Q: The target is the Sporulation initiation factor Spo0A C-terminal domain-containing protein from Oscillospiraceae: MDVTCEIEKNRQAEVVLACLGIARRYQGWRYIKTALEWALAGWEPDREVFIRLGVTYRVSAASVKQSVSRALWQARVHRPEELAYMTFYVDGTPNRTRRQLCALCTWLRAFEPVCVGNGVFRWRLRE

The starting antibody Fv, numbered sequentially along each chain, is: VH: EVQLVESGGGLVQPGGSLRLSCAASGYTFLYYWMHWVRQAPGKGLEWVGYNVAVSGATNYNEKFKGRFTISSDKSKNTAYLQMNSLRAEDTAVYYCSRRDFFDYRDYWGQGTLVTVSS VL: DIQMTQSPSSLSASVGDRVTITCRASQAINNRLAWYQQKPGKAPKLLIYSASSLQTGVPSRFSGSGSGTDFTLTISSLQPEDFATYYCQEHYLGILTFGQGTKVEIK

In silico complex, binder last:
């Protein structure tokens, strides 16, 4: 009875954002989605993530960091368990916003989402 | 298949130290939370703490802070519980446990007995 | 600082009885509650997660209900293999808090 289906790779970044409850209206939604898509395409997350996003979107790295911080704060308020688990509990550390974004990238490189019906997702190790 | 095997239990005198190991196999140890839970003879379950290997994140039941240290060795797929300044009330079976947040699979070792007595 | 209080501490029942065990949280915990079964000499086994969701391989005679602060585990028709100790467990951000346990014994 437990029917699972695979989710296309090009939708998987959006599944992360949905699990975190981050709304599309947040500018940080686009930045997080882009970083996750880069990670799936082979990018190793690093300290320069906000600079890369700033170049891509023609805004300052500080503006990117602020927008991502607001979006992740929404996730912390509304989906604290999901955020904690998917970021390997790096909350409360120096450089929290960057480390959380990089941890989400690490999560999606390691785990793929599987739909199990009724809008519910499970996560399994890739391969 | 996922297997968790605790080891390192035994008899130790009050004030002594002991290190427990939890050897994990059948999954990628790096990405999962590993909990330590203990049970004194005839008593209930008590959470000791956790470690997440990839981030190094740890947390402890406040009761044990300062005496117990949880760690892991990624290269050996092994979690550790270092217990210092042991007391008679630390006598218990110690379990390691992994329950996945998203798929709710539940994995426990068989436990290892620690006896603190003169 | 959440405390989980189970009741009763123990009960005696016959095969076929309906058994109800309750768990009360000291503050609201939404559905962050699990039920475990433990037999002597064995590790605990997860029965119910998220207050009411049945774990794979657990018989349908087990059910969980409740939300907020008051939770119930029900065994609709007790079987010989169900004589065990049952624990509720709250979880939040990796911290686990167990109830004291309820021992279900043969009458």
């Amino acid at each position: 009875m437990d029917v699972t289906c695979e989710i296309e790779k090009n939708r998987q970044a959006e599944v992360v954002l949905a699990c975190l409850g981050i709304a599309r209206r947040y500018q940080g939604w686009r930045y997080i989605k882009t970083a996750l898509e880069w990670a799936l395409a082979g990018w190793e997350p690093d300290r320069e993530v906000f600079i890369r996003l700033g170049v891509t979107y023609r805004v300052s790295a500080a503006s990117v960091k602020q927008s991502v911080s607001r979006a992740l704060w929404q996730a912390r308020v509304h989906r604290p368990e999901e955020l904690a688990y998917m970021t390997f509990y790096v909350d409360g550390t120096p450089n929290r916003t960057r480390r959380q974004l990089c941890a989400l990238c690490t999560w999606l490189r390691a785990f793929e989402p599987v739909c199990v019906g009724n809008g519910v997702f499970r996560w399994r190790l890739r391969e | 298949e996922v297997q968790l095997v605790e080891s390192g239990g035994g008899l130790v005198q009050p004030g002594g130290s002991l290190r427990l190991s939890c050897a994990a196999s059948g999954y990628t140890f790096l990405y999962y939370w590993m909990h330590w839970v203990r049970q004194a003879p005839g008593k209930g379950l008590e959470w000791v703490g956790y470690n997440v290997a990839v981030s190094g994140a740890t947390n402890y039941n406040e009761k044990f802070k300062g005496r117990f240290t949880i760690s892991s060795d990624k290269s050996k797929n092994t979690a550790y519980l270092q217990m210092n300044s042991l007391r008679a009330e630390d006598t218990a079976v110690y379990y390691c446990s992994r329950r996945d947040f998203f798929d709710y699979r539940d994995y426990w070792g068989q436990g290892t007995l620690v006896t603190v007595s003169s | 600082d959440i405390q989980m209080t189970q009741s009763p501490s123990s009960l005696s029942a016959s095969v076929g009885d309906r058994v109800t065990i309750t768990c009360r949280a000291s503050q609201a915990i939404n559905n962050r509650l699990a039920w475990y079964q433990q037999k002597p000499g064995k590790a605990p086994k997860l029965l119910i997660y998220s207050a009411s969701s049945l774990q794979t391989g657990v018989p349908s005679r087990f059910s969980g209900s409740g939300s907020g602060t008051d939770f119930t585990l029900t065994i609709s028709s007790l079987q010989p293999e169900d004589f065990a100790t049952y624990y509720c467990q709250e979880h939040y951000l990796g911290i686990l808090t167990f109830g004291q346990g309820t021992k279900v014994e043969i009458k």

A: None of these binders has been made or tested; all structures and binding effects are predictions.

Q: How would you categorise heavy-chain p.Tyr31Phe, p.Tyr32Ser and p.Val54Leu together?

A: Strongly affinity-reducing, by prediction. Position 31 keeps target Phe88, Ala110 and Phe111 but loses Leu125, and the small Ser32 no longer reaches Phe111. Leu54 still meets target Phe88, while heavy-chain Phe102 loses target Tyr85 and Trp107. Thinner hydrophobic coverage may be the cause, though no single replacement can be blamed.

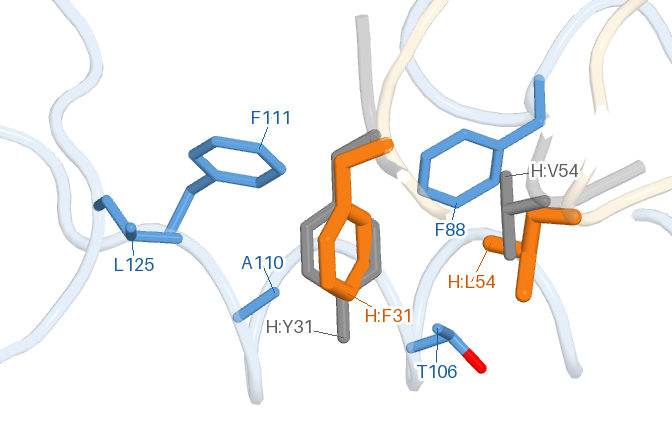
Heavy-chain p.Tyr31Phe and p.Val54Leu near target Phe88, Phe111 and Leu125, with old side chains gray, new ones orange and target residues blue. Only one of the repeated predictions is pictured each time, with dashes for its possible hydrogen bonds; a bond that most other predictions lack is treated as absent in the text.

Q: What is the expected outcome of heavy-chain p.Asp103Asn?

A: Likely improved, and this becomes the parent sequence. In CDR-H3, Asp103 only grazes target Arg122 and Trp123. The neutral Asn103 rests against Arg122, hydrogen-bonds to it through its own backbone, and bonds to the backbone of Trp123. An amide can donate a hydrogen bond where a carboxylate cannot, which may explain the gain. New bonds also link the heavy-chain Phe102 backbone to target Arg122, and light-chain His91 to target Glu81.

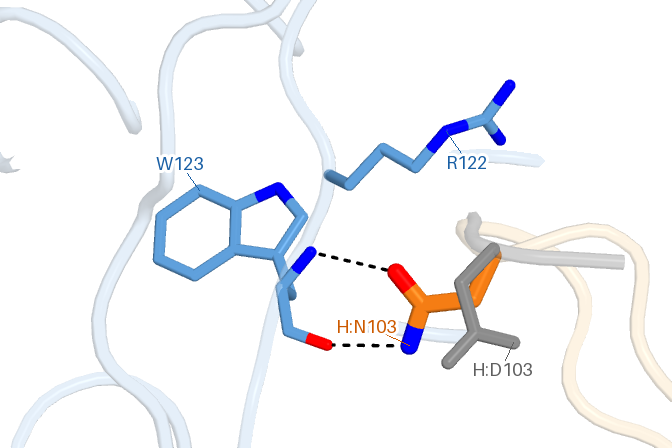
Heavy-chain p.Asp103Asn beside target Arg122 and Trp123.

Q: What happens to affinity with light-chain p.Asn30Gly?

A: Predicted affinity holds steady, and the parent sequence stays. Neither residue at this CDR-L1 position has a lasting target contact. The backbones of heavy-chain Phe102 and Asn103 lose their bonds to target Arg122, apparently at little cost.

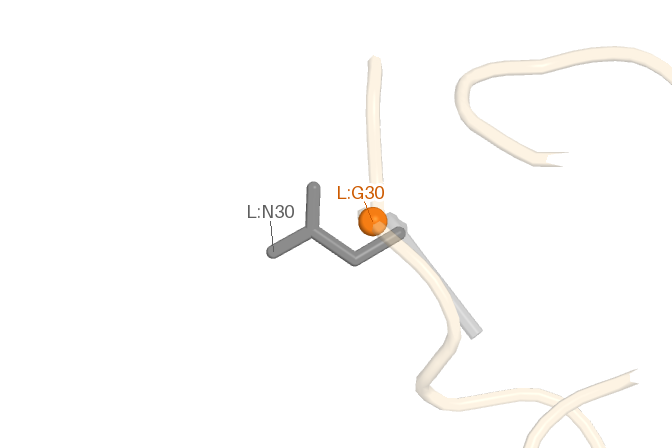
Light-chain p.Asn30Gly, with no target residue near enough to draw.

Q: How do you classify heavy-chain p.Arg99Tyr with light-chain p.Leu93Ile?

A: Affinity-enhancing in the model, so both are kept. Arg99 has no stable contact, whereas Tyr99 brushes target Tyr85. Ile93 retains target Pro80 and Glu81 and trades Tyr89 for Val90, which heavy-chain Trp33 also gains. Better nonpolar packing may outweigh the hydrogen bonds lost by heavy-chain Phe102 and light-chain His91, but neither replacement is isolated.

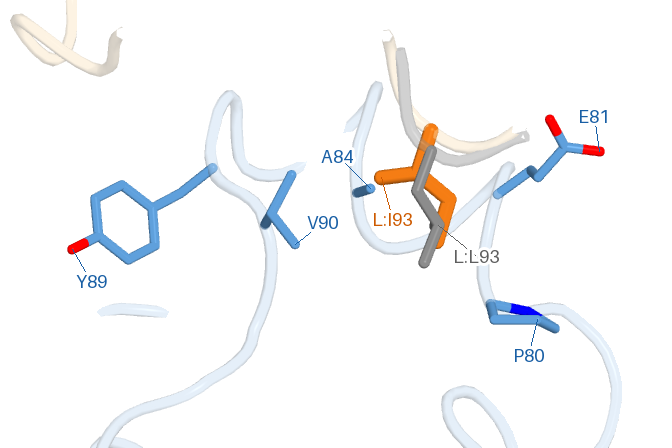
Light-chain p.Leu93Ile among target Pro80, Glu81, Tyr89 and Val90.

Q: How should light-chain p.Tyr92Arg compare with the parent sequence?

A: Likely comparable, so it is not adopted here. In CDR-L3, Tyr92 lies against target Glu81. Arginine offers a complementary charge but hardly reaches it.

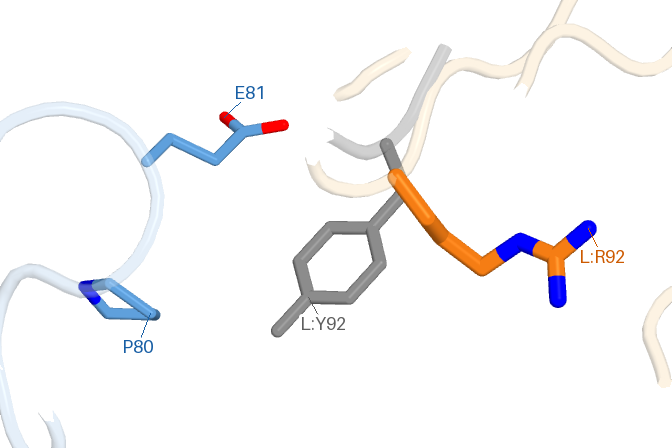
Light-chain p.Tyr92Arg near target Pro80 and Glu81.

Q: What does affinity do with heavy-chain p.Phe102Val plus light-chain p.His91Asn and p.Ile93Gly?

A: Computed affinity falls sharply. In the parent sequence, Phe102 spans target Glu82, Tyr85, Met86, Trp107 and Trp123, His91 hydrogen-bonds to target Tyr85, and Ile93 covers target Pro80, Glu81 and Val90. Shrinking all three plausibly removes much packing, but the variant cannot be placed reliably, so its contacts are unknown.

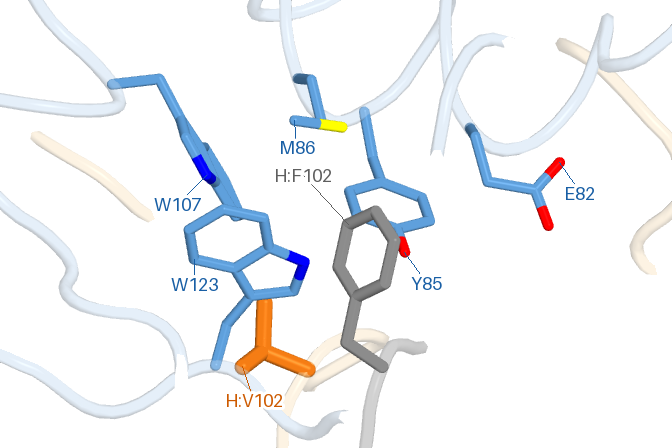
Heavy-chain p.Phe102Val with target Met86, Trp107 and Trp123.

Q: Which category fits heavy-chain p.Tyr27Ala with light-chain p.Tyr92Arg and p.Ile93Leu?

A: Affinity-enhancing, as predicted, and all three carry forward. Position 27 has no steady contact either way, Arg92 only skims target Glu81, and the restored Leu93 keeps isoleucine's partners. Light-chain Arg32 now meets target Glu81, a potentially favorable charge pairing, while heavy-chain Phe102 loses target Tyr85. These contacts do not clearly explain the gain.

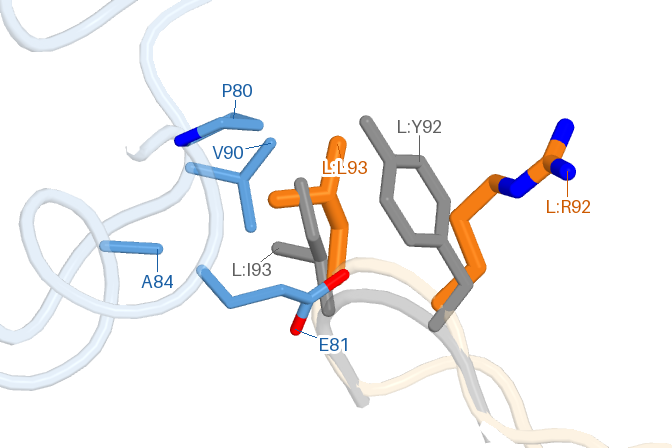
Light-chain p.Ile93Leu and p.Tyr92Arg near target Pro80, Glu81 and Val90.

Q: What do you expect from heavy-chain p.Asn103Arg with light-chain p.Arg32Asp and p.Leu93Asn?

A: Binding is predicted to be greatly impaired. Arg103 loses the hydrogen bonds to target Arg122 and Trp123, and Asp32 puts a negative charge beside target Glu81. The polar Asn93 gives up leucine's contacts and merely grazes target Tyr89. Heavy-chain Trp33 also loses target Ala84, Phe88 and Val90. Repulsion, lost bonds and poorer packing could all contribute.

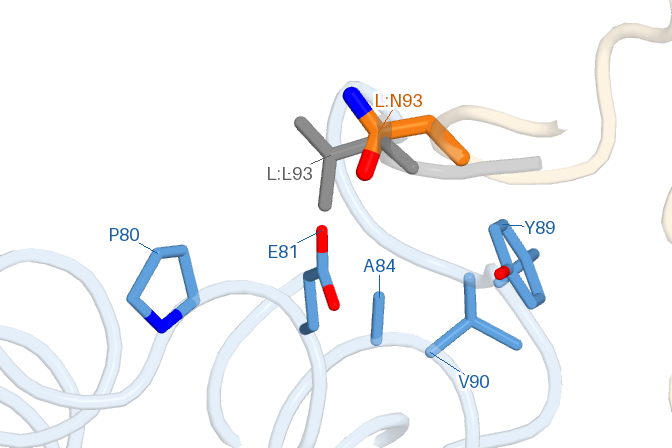
Light-chain p.Leu93Asn with target Pro80, Glu81, Tyr89 and Val90.

Q: How does affinity respond to heavy-chain p.Ser55Val and p.Phe102Tyr?

A: Modelled affinity falls. In CDR-H2, Val55 touches target Phe88 and Val90 but lacks serine's hydroxyl and its bond to the Phe88 backbone. Tyr102 trades target Glu82 for Tyr85, and CDR-H3 gains backbone bonds to target Tyr85 and Arg122. Those gains apparently cannot offset the losses, which include heavy-chain Trp33 leaving target Phe88 and Val90, and heavy-chain Ala57 leaving target Tyr89.

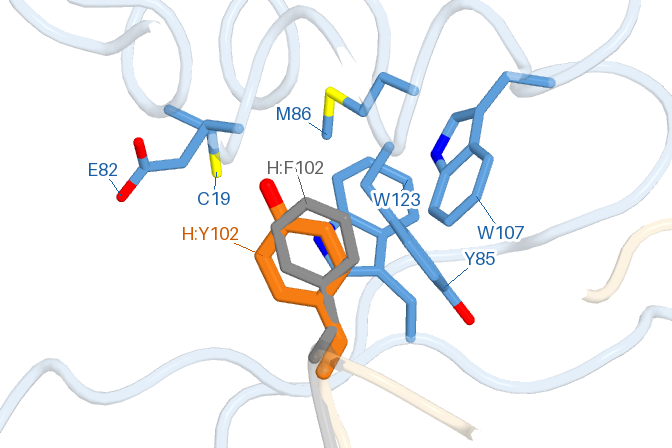
Heavy-chain p.Phe102Tyr among target Tyr85, Met86, Trp107 and Trp123.

Q: How would you categorise heavy-chain p.Tyr31Pro and p.Phe102Ile with light-chain p.Tyr49Leu?

A: Predicted to be strongly affinity-reducing. Tyr31 and Phe102 each cover a hydrophobic patch, while framework Tyr49 just brushes target Arg122. Losing the rings may strip that coverage, and proline may distort CDR-H1, but there is no trustworthy binding arrangement to confirm either idea.

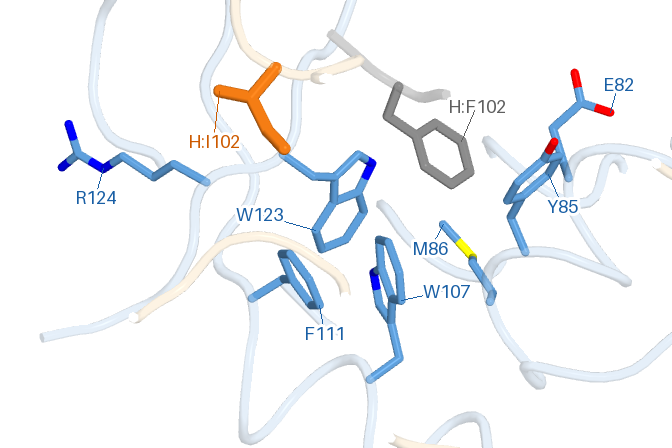
Heavy-chain p.Phe102Ile, laid onto the parent sequence's pose, near target Met86, Trp107 and Trp123.

Q: What is the expected outcome of heavy-chain p.Tyr31Arg and p.Tyr104Lys?

A: Likely much worse than the parent sequence. Arg31 loses target Phe88, Ala110, Phe111 and Leu125, and Lys104 loses a faint contact with target Arg122. Target Val90 also slips from heavy-chain Trp33 and light-chain Leu93. A charged side chain probably suits the nonpolar patch at position 31 poorly, although this trial does not separate the replacements.

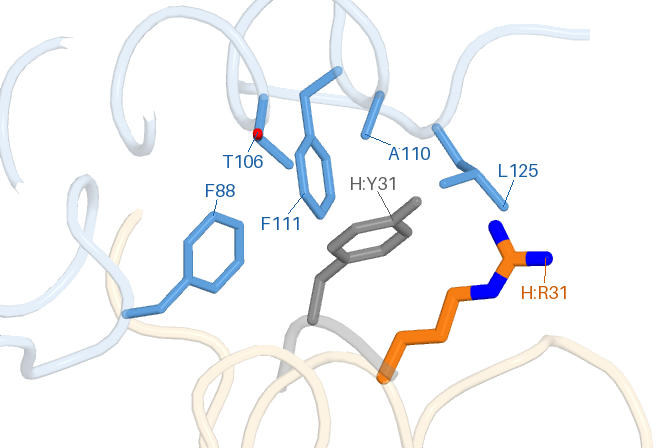
Heavy-chain p.Tyr31Arg with target Phe88, Ala110, Phe111 and Leu125.

Q: What happens with heavy-chain p.Ser55Gly and light-chain p.Leu93Tyr?

A: Predicted affinity falls. Gly55 loses both the packing and the hydrogen bond at target Phe88. The bulkier Tyr93 holds target Pro80 and Glu81 but exchanges Val90 for Tyr89. Heavy-chain Trp33 and Ala57 lose the same contacts as in the Val55 trial, suggesting that serine helps seat this region.

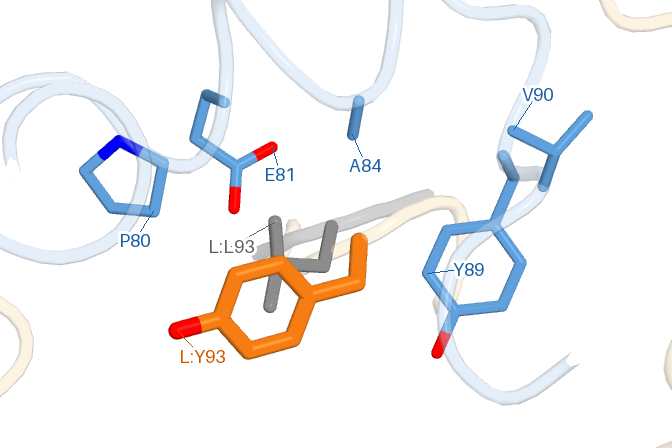
Light-chain p.Leu93Tyr near target Pro80, Glu81, Tyr89 and Val90.

Q: Which category fits heavy-chain p.Tyr50Thr?

A: Affinity-neutral in the model, and not kept. Thr50 sits more firmly against target Val90 than tyrosine does, and heavy-chain Ala57 gains target Val90 and Thr93. Heavy-chain Trp33 bonds to the target Tyr89 backbone but loses packing against Phe88, Tyr89 and Val90. The changes seem to cancel.

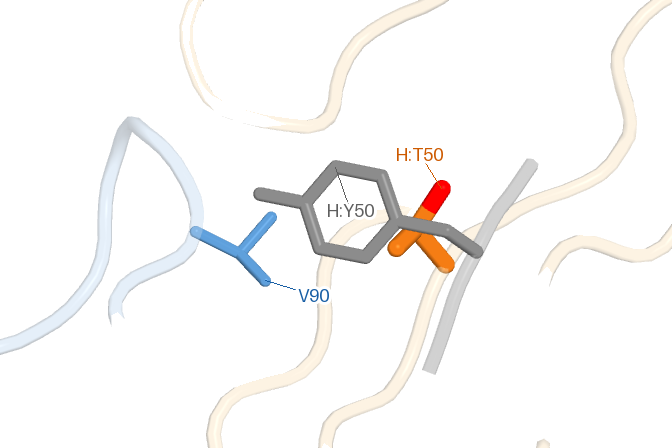
Heavy-chain p.Tyr50Thr beside target Val90.

Q: How should heavy-chain p.Tyr32Val, p.Phe101Leu and p.Phe102Leu compare with the parent sequence?

A: Binding is expected to be impaired. Val32 loses target Phe111, and Leu101 keeps target Tyr85 but loses Glu81 and Glu82. Leu102 retains target Trp107 and Trp123 and gains Phe111, but loses Glu82 and Met86. Hydrophobic character alone may not replace the breadth of the rings.

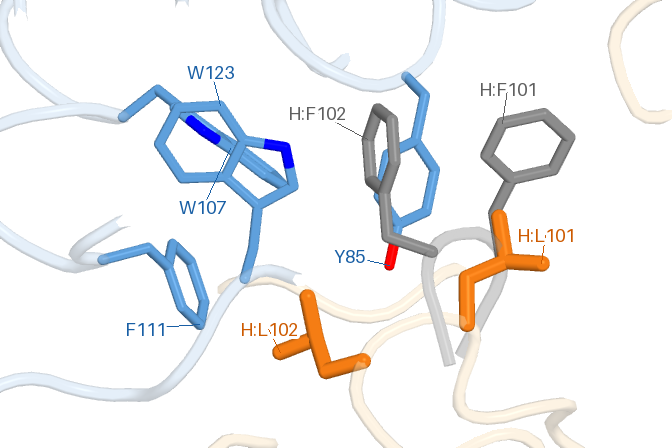
Heavy-chain p.Phe102Leu and p.Phe101Leu near target Tyr85, Trp107, Phe111 and Trp123, with the old binder laid onto the new pose.

Q: What does affinity do with heavy-chain p.Ser55Asp plus light-chain p.Tyr49Leu and p.Arg92Gly?

A: Computed affinity falls steeply. Asp55 only skims target Phe88 and Val90, without serine's hydrogen bond, perhaps because it cannot donate one. Leu49 and Gly92 lose faint contacts with target Arg122 and Glu81, respectively. The light-chain Leu93 backbone also loses its bond to Glu81, so the damage may be shared.

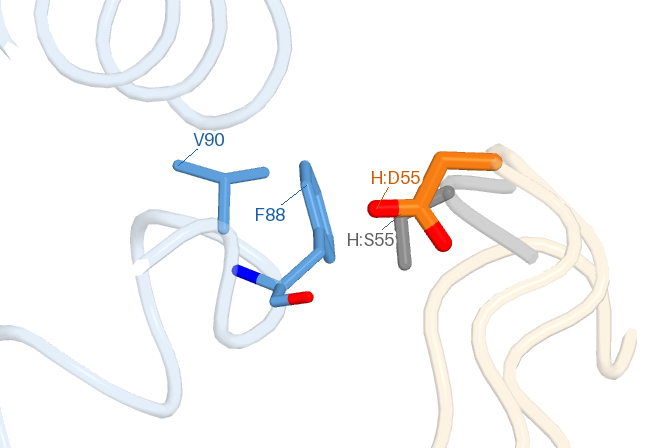
Heavy-chain p.Ser55Asp near target Phe88 and Val90.

Q: How do you classify heavy-chain p.Tyr50Phe?

A: Affinity-neutral by prediction, so the parent sequence stays. Either ring just grazes target Val90, suggesting the hydroxyl is dispensable. Heavy-chain Tyr104 gains contact with target Arg122 without evident benefit.

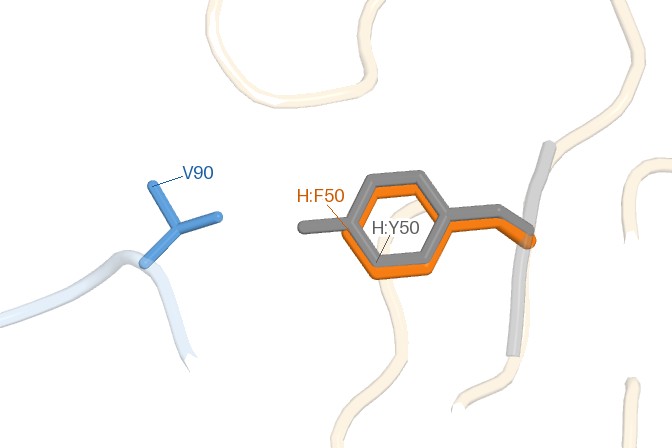
Heavy-chain p.Tyr50Phe beside target Val90.

Q: Which design is best overall?

A: The one carrying heavy-chain p.Tyr27Ala, p.Arg99Tyr and p.Asp103Asn with light-chain p.Tyr92Arg. It is predicted to bind far better than the start, with a confidently modelled interface: VH: EVQLVESGGGLVQPGGSLRLSCAASGATFLYYWMHWVRQAPGKGLEWVGYNVAVSGATNYNEKFKGRFTISSDKSKNTAYLQMNSLRAEDTAVYYCSRYDFFNYRDYWGQGTLVTVSS VL: DIQMTQSPSSLSASVGDRVTITCRASQAINNRLAWYQQKPGKAPKLLIYSASSLQTGVPSRFSGSGSGTDFTLTISSLQPEDFATYYCQEHRLGILTFGQGTKVEIK

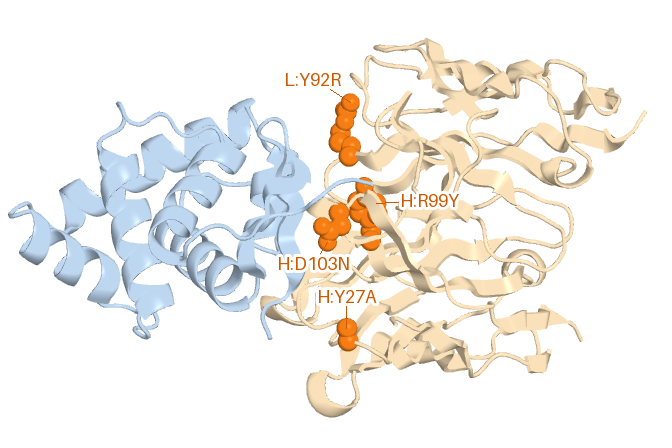
The final complex, with the target pale blue, the binder pale orange and side chains that differ from the start as orange spheres.

Q: What does this target want from a binder?

A: The predictions favor broad aromatic coverage from the heavy chain: Tyr31 and Tyr32 around target Phe111, Trp33 along target Ala84 to Val90, Tyr99 and Phe101 at target Tyr85, and Phe102 against target Met86, Trp107 and Trp123. They also favor compact, neutral hydrogen-bond donors, with heavy-chain Ser55 and Asn103 reaching the target backbone at Phe88 and Trp123. Near target Glu81, they prefer light-chain Arg32 and leucine or isoleucine at light-chain position 93.

Heavy-chain position 50 and light-chain position 30 tolerate the replacements tried. Designs fare worse when they shrink the main contacting rings, put charge at heavy-chain position 31, replace heavy-chain Ser55 or bring an acid near target Glu81, though each of those cautions comes from combined replacements.